# Shaping a nanobody against a Helotiales protein

The target is a protein from the fungal order Helotiales, annotated as containing a kinase domain, and the sequence here may be just one domain of it. The site centers on a helix of glutamates, glutamines and nonpolar residues, bordered by strands, loops and other helices.

Target sequence: MSYNVYLIDRFGLPRNHHIIFVETHENGNGTGFVYQVTGSTQTGMEHEHKSTQRPEDSASFAGLKKFLGTVSHENYSSVASVVDGIPPPKKQFDGPRRIAPKEPVRRCQEWTQEAIEALMERGVLDTSAEEIISA

Starting nanobody: AVQLQASGGGFVQPGGSLRLSCAASGFRFFLGNMGWFRQAPGKEREFVSSIYNFLGITNYADSVKGRFTISRDNSKNTVYLQMNSLRAEDTATYYCAKSRYIGGRREWIYWGQGTQVTVSS

Predicted complex (target, then binder):
Amino acid sequence: MSYNVYLIDRFGLPRNHHIIFVETHENGNGTGFVYQVTGSTQTGMEHEHKSTQRPEDSASFAGLKKFLGTVSHENYSSVASVVDGIPPPKKQFDGPRRIAPKEPVRRCQEWTQEAIEALMERGVLDTSAEEIISA
Amino acid sequence: AVQLQASGGGFVQPGGSLRLSCAASGFRFFLGNMGWFRQAPGKEREFVSSIYNFLGITNYADSVKGRFTISRDNSKNTVYLQMNSLRAEDTATYYCAKSRYIGGRREWIYWGQGTQVTVSS
Repeated sequence: MSYNVYLIDRFGLPRNHHIIFVETHENGNGTGFVYQVTGSTQTGMEHEHKSTQRPEDSASFAGLKKFLGTVSHENYSSVASVVDGIPPPKKQFDGPRRIAPKEPVRRCQEWTQEAIEALMERGVLDTSAEEIISA
Repeated sequence: AVQLQASGGGFVQPGGSLRLSCAASGFRFFLGNMGWFRQAPGKEREFVSSIYNFLGITNYADSVKGRFTISRDNSKNTVYLQMNSLRAEDTATYYCAKSRYIGGRREWIYWGQGTQVTVSS
């Protein structure tokens, strides 16, 4: 038995916010858990994971529900520990000023990509349909 | 072994354009976080642009935003840097790089050979 895993976007500025959604159906069809970072590059961000309604039913849903692969029931408990091993984006701005202007800015979308990479490399996220991802 | 092969440098007048290419191998390209850095003589190497290949998430240094565009072609395992409206201060050796998470932080640890960009004043 395995759960489907999706990338979900929510409205955000200057770019939409990305979250990792594991569709467990625990609280009804299409429900599950989200794994994300919250906060800002002004104050620093923090890890968050929580249960959620169907992502499509959220008022902040921005239209992206991209299938990433599956996680087995046995590996599901590892999702939190793997993504929490990826440090959240730190404070990078002081008002309009970059704190480290010679380095790339790192926001929630960057963290989310890194977390997905870690899940795939650890074998927690099964991407047998890799051709869907690489197109 | 990770290999990064940068090309496309040259001489150009101010206001001109160049397109750099970075052919990559030795890793799963679509999972790569890659970028361009540059170094002028007597200066420290500085970040220019980066891309997360899977979702195409991009970043730019403020000095190049609006003039340079990073992109990738997952079918060719290649990252590009389109450089428009070039200025004398863009003169530098440009390096393609790939990052990796090590010890809980992202490190730019794989580097290609540089390609020279010269904007004559």

All structures and outcomes here are computed rather than measured, with each replacement judged from a predicted interface. Residues are numbered sequentially along each chain, without an antibody numbering scheme. Every replacement is in the binder, and each design is compared with the template, the best design so far.

## 1. R28->Y

Q: Imagine a design that differs from the starting template only by R28->Y, in CDR1. How does its affinity compare?

A: Its predicted affinity is lower. Arginine only grazes target T127, yet with a neutral aromatic ring in its place the binder cannot be placed reliably. So faint a contact does not explain the loss.

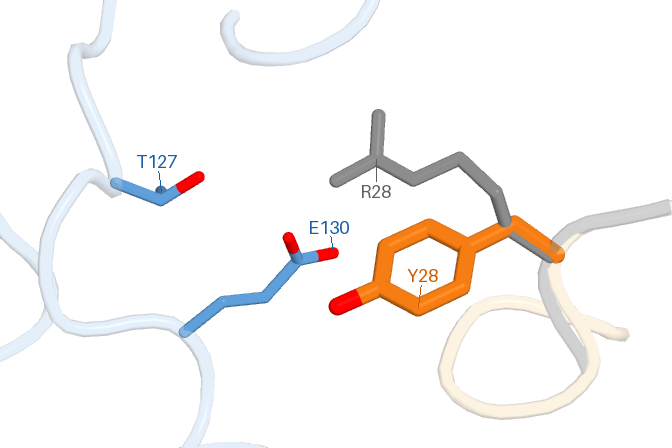
R28->Y is laid onto the template's pose near target T127 and E130, with the old side chain gray, the new one orange and target residues blue. Throughout, dashed lines are the polar contacts of just the one model drawn; the description keeps to bonds found in a majority of the models.

## 2. N59->V

Q: Suppose someone claims that N59->V, in CDR2, makes a better binder. Do you agree?

A: Disagree; it is predicted to bind worse. Asparagine hydrogen-bonds to target E110 and the backbone of target V105. A valine side chain can form neither bond, which may be why the model finds no convincing pose.

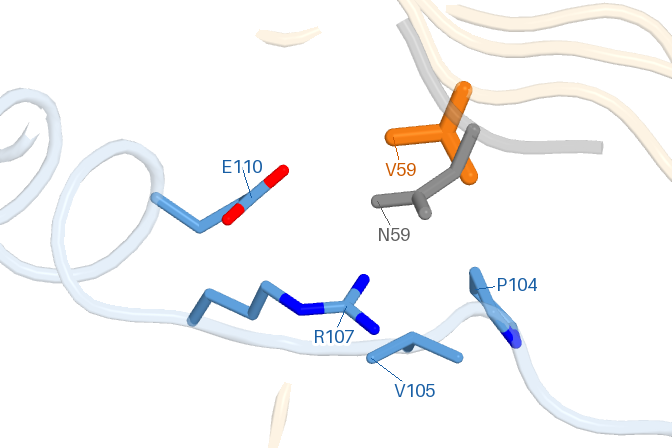
N59->V is shown beside target P104, V105 and E110.

## 3. Y101->F

Q: If we introduce Y101->F, in CDR3, should we expect an improvement?

A: No, expect no meaningful change, so the template stays. Tyrosine rests against target I86, P87 and E114, and phenylalanine keeps I86 and E114. A salt bridge from binder E44 to target K102 also disappears. Neither that bridge nor the hydroxyl seems essential.

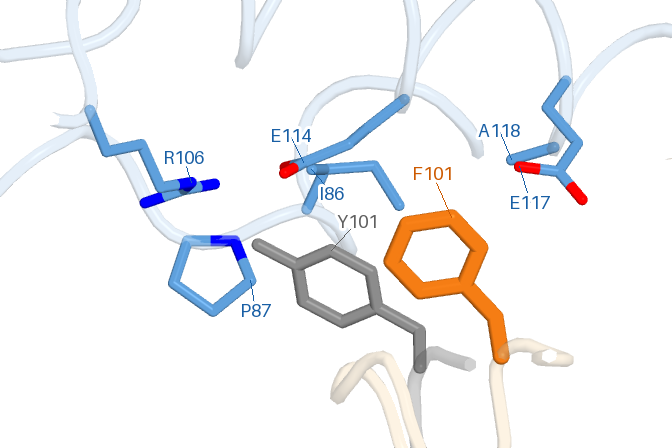
Y101->F is shown with target I86, P87 and E114.

## 4. N59->F + R106->L

Q: Picture the template with N59->F + R106->L, in CDR2 and CDR3. What happens to affinity?

A: It is predicted to fall. Nonpolar side chains replace both the asparagine that bonds to target V105 and E110 and the arginine that forms salt bridges with target E114 and E117. The pose becomes uncertain. Losing polar partners for an acidic helix is a plausible cause, but we cannot divide the blame.

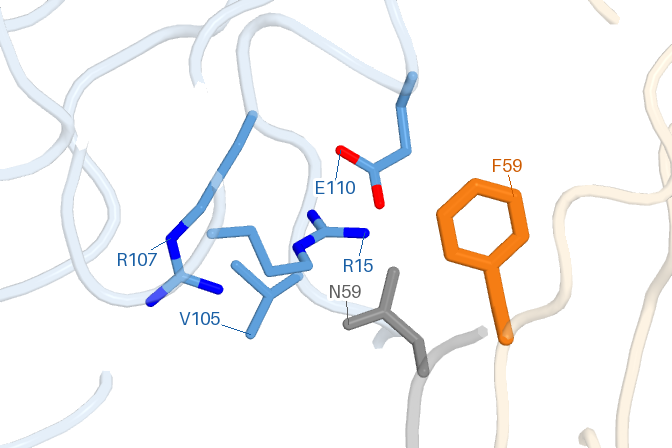
The N59->F replacement appears among target R15, V105, R107 and E110.

## 5. Y101->L

Q: The claim is that Y101->L, in CDR3, beats the template. Agree or disagree?

A: Agree; it is predicted to bind better and becomes the template. Where tyrosine meets target I86, P87 and E114, leucine lies along the helix against E114, E117 and A118. Its branched shape may fit well against alanine and the carbon stems of the glutamates. The gain comes despite losing the salt bridges from binder E44 to target K102 and from binder R106 to target E117.

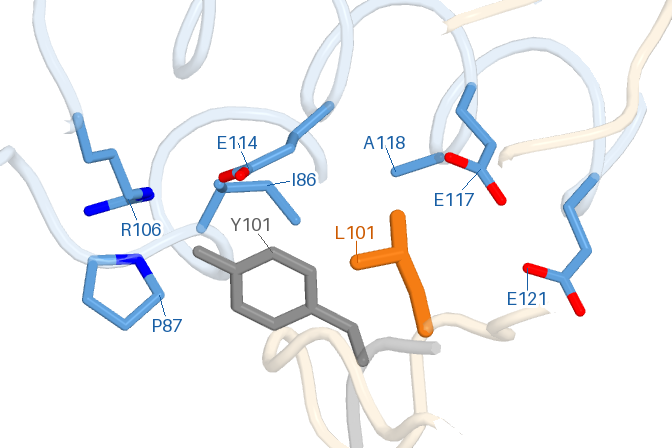
Y101->L is shown with target I86, P87, E114, E117 and A118.

## 6. L101->N

Q: Should we expect L101->N, at the same position, to help?

A: No, expect a decline. Leucine's packing on target E114, E117 and A118 gives way to glancing contact with I86 and E114. Asparagine is similar in size but polar, which suggests that this patch prefers a nonpolar surface.

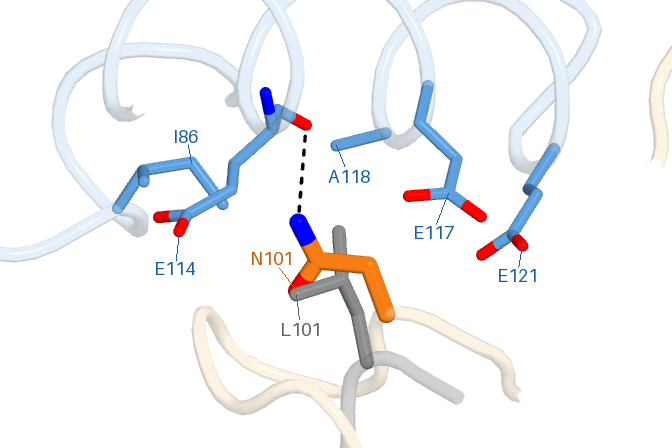
L101->N appears beside target I86, E114, E117 and A118.

## 7. F54->V + I57->S

Q: Imagine F54->V + I57->S, both in CDR2. How does affinity compare with the template's?

A: It is predicted to be far lower. In the template, phenylalanine presses against target L68 and M120, and isoleucine against target Q109. With both shortened, no dependable pose emerges. Lost packing is the likely reason, though neither replacement is tested alone.

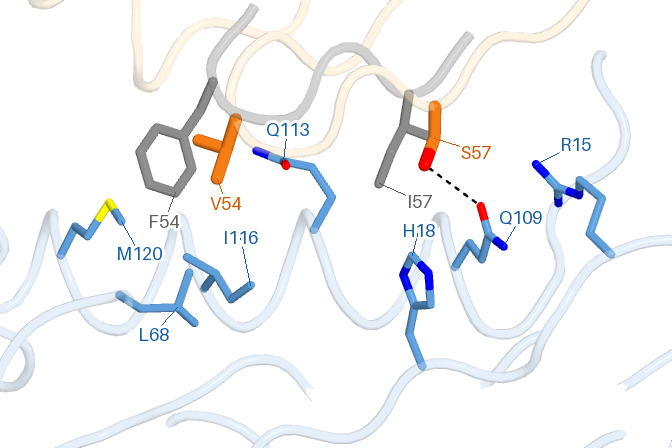
F54->V + I57->S is shown with target L68, Q109, Q113, I116 and M120.

## 8. Y52->T

Q: Someone claims that Y52->T, in CDR2, improves binding. Do you agree?

A: Disagree; predicted binding is far worse. Tyrosine lies against target Q113 and E114 and hydrogen-bonds to E114. Threonine also has a hydroxyl, but is probably too short to deliver it or cover the same surface, and the binder's placement becomes unreliable.

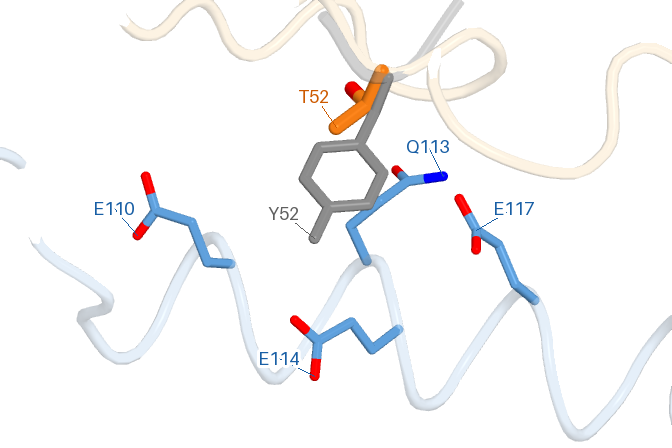
Y52->T is shown facing target E110, Q113, E114 and E117.

## 9. Y52->N

Q: If we try Y52->N instead, should the binder improve on the template?

A: No, expect a large decline. Asparagine keeps contact with target Q113 but loses E114, and the pose shifts. Binder F47, F54 and L55 come away from target P104, L68 and L7, respectively. Binder R28 now meets target F67 and bonds to the backbone of T127 and A129, without making up the difference. The tyrosine seems to help position the whole binder.

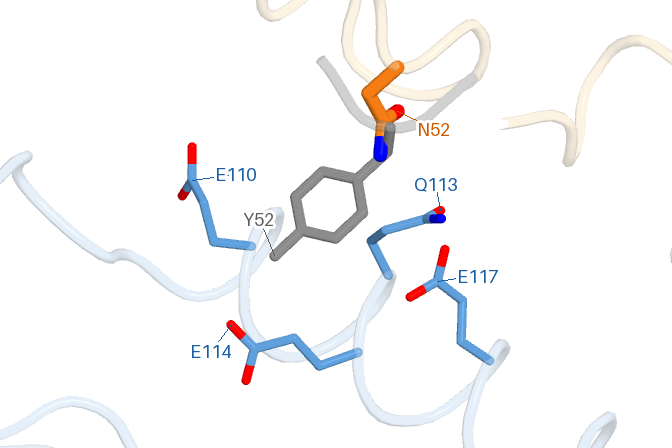
Y52->N appears with target E110, Q113, E114 and E117.

## 10. L55->V

Q: Consider a design that differs only by L55->V, in CDR2. Where does its affinity stand?

A: Far below the template's, by prediction. Leucine packs against target L7, K66 and Q113, whereas valine, one carbon smaller, merely brushes L7 and Q113. Binder R106 regains its salt bridge with target E117, but that does not compensate. Being nonpolar is apparently not enough without the length to reach the strands.

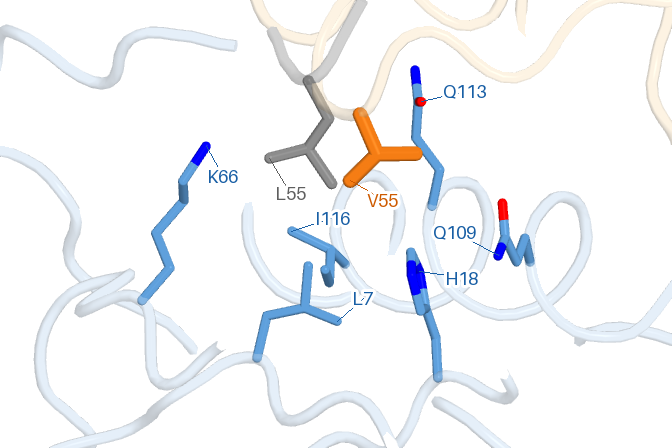
L55->V is shown near target L7, K66 and Q113.

## 11. Y52->R

Q: The claim now is that Y52->R, in CDR2, makes a better binder. Agree or disagree?

A: Disagree; it is modelled as binding far worse. A positive charge might seem suited to target E114, yet no trustworthy pose results. Flexible arginine probably cannot reproduce the ring's fit against target Q113 and E114.

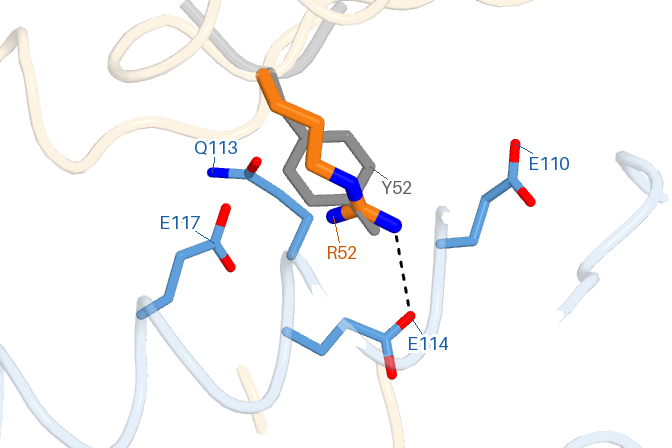
Y52->R is shown beside target E110, Q113, E114 and E117.

## 12. L101->K

Q: If we introduce L101->K, in CDR3, should we expect a gain?

A: No, expect a steep decline. Leucine sits against target E114, E117 and A118, while the lysine design cannot be placed with confidence. Despite the nearby acids, this position seems to reward nonpolar packing over opposite charge.

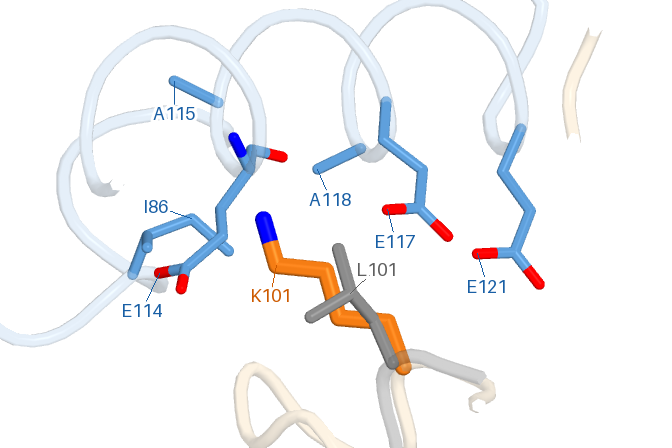
L101->K is laid onto the template's pose near target E114, E117, A118 and E121.

## 13. N59->W + L101->Y

Q: Imagine N59->W + L101->Y, in CDR2 and CDR3. How does affinity compare?

A: Predicted affinity is far lower, and the pose is uncertain. The template's asparagine touches target P104 and bonds to the backbone of V105, where tryptophan may be too bulky. Position 101 trades leucine's helix packing for the tyrosine it outperforms in design 5. Both replacements may contribute.

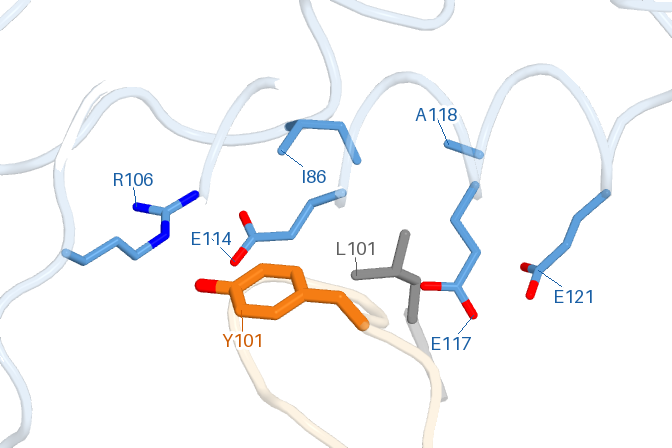
The L101->Y replacement appears with target I86, E114, E117 and A118.

## 14. N53->L

Q: Suppose the claim is that N53->L, in CDR2, beats the template. Do you agree?

A: Agree; it is predicted to bind better and becomes the template, keeping L101. Asparagine has no consistent target contact, leucine only skims target Q113, and binder L55 loses its contact with target K66. These contacts do not explain the gain, and an effect on loop shape is only a guess.

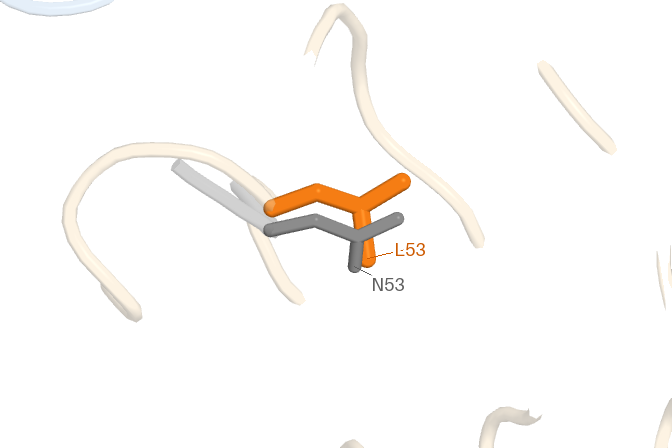
N53->L is shown with no target residue close enough to draw.

## 15. L31->I + F54->L

Q: Should we expect an improvement from L31->I + F54->L, in CDR1 and CDR2?

A: Yes, improvement is expected, and both replacements enter the template. Position 31 keeps target M120 and adds E117. Position 54 gives up target L68 and M120, keeps Q113, I116 and I132, and adds A129 and a hydrogen bond from its own backbone to Q113. Binder F30 also gains contact with target A129 and E130. The reshaped side chains may let both loops settle more closely, but neither replacement can take the credit alone.

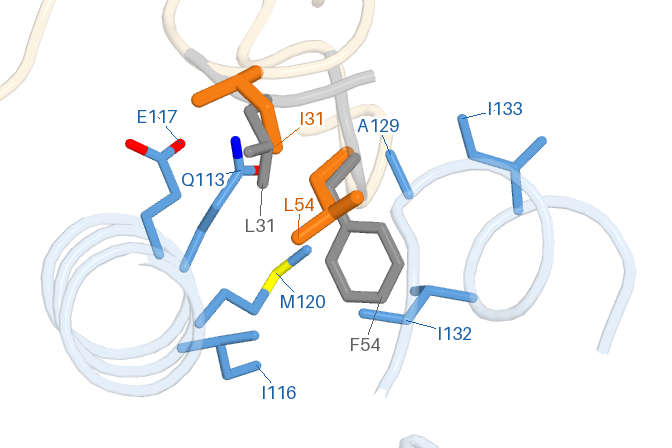
L31->I + F54->L is shown with target Q113, I116, E117, M120, A129 and I132.

## 16. Y52->L

Q: Picture this template with Y52->L, in CDR2. What happens to affinity?

A: It is predicted to drop, so tyrosine stays. Leucine keeps the packing on target E110 and Q113 but loses both packing and hydrogen bonding to E114. Binder F30 leaves target A129 and E130, and binder G32 loses its backbone bond to target Q113, although binder N59 gains a bond to the backbone of target V105. Nonpolar bulk seems to do only part of tyrosine's job.

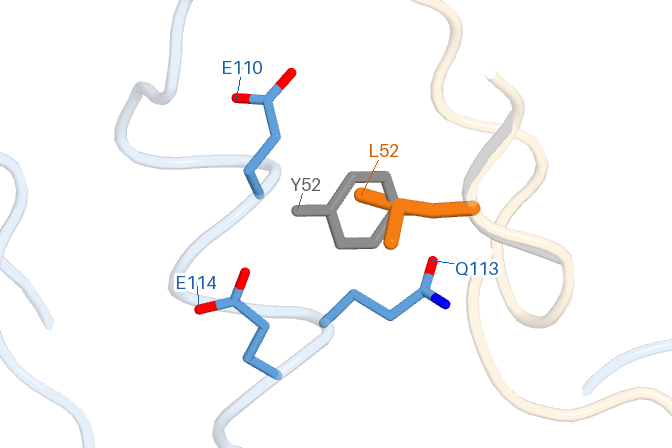
Y52->L is shown against target E110, Q113 and E114.

## What the target wants

The best is design 15, which carries L31->I + N53->L + F54->L + Y101->L. It is predicted to bind far better than the start, with a confidently modelled interface.

Final sequence: AVQLQASGGGFVQPGGSLRLSCAASGFRFFIGNMGWFRQAPGKEREFVSSIYLLLGITNYADSVKGRFTISRDNSKNTVYLQMNSLRAEDTATYYCAKSRLIGGRREWIYWGQGTQVTVSS

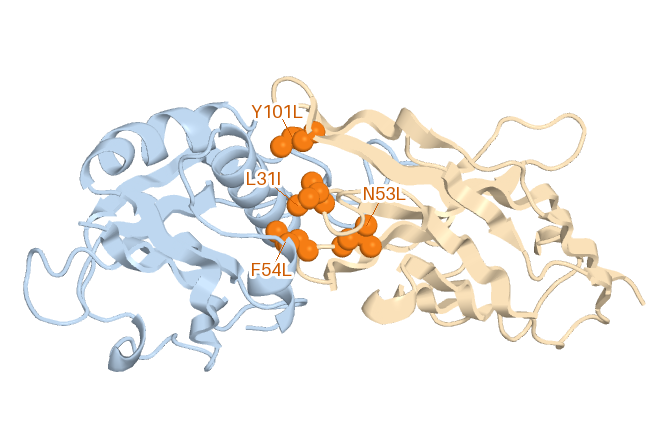
The whole final complex shows the target in pale blue and the binder in pale orange, with side chains that differ from the start as orange spheres.

The predictions favor a binder whose CDR2 grips the target helix around Q113 and E114. Binder position 52 does best with tyrosine, which supplies both packing and a hydrogen bond. Position 55 favors leucine's reach toward target L7, and position 59 favors a small polar asparagine near target V105 and E110.

Around that core, the predictions favor aliphatic side chains: binder L101 against target I86 and E114, and the binder pair I31 and L54 against the patch spanning target I116, M120 and I132. Leucine is also preferred at binder position 53, and arginine over tyrosine at 28, for unclear reasons. Binder F30, F47 and I57 add packing, the backbone of binder G32 bonds to the helix, and binder D62 and R106 form salt bridges, though none of these is tested alone.

The predictions argue against replacing binder Y52, shortening L55, shrinking 54 and 57 together, putting hydrophobic residues at 59, or putting asparagine or lysine at 101. Although the helix is acidic, positive charge at 52 or 101 fares badly, and side chains that fit its shape are predicted to serve better.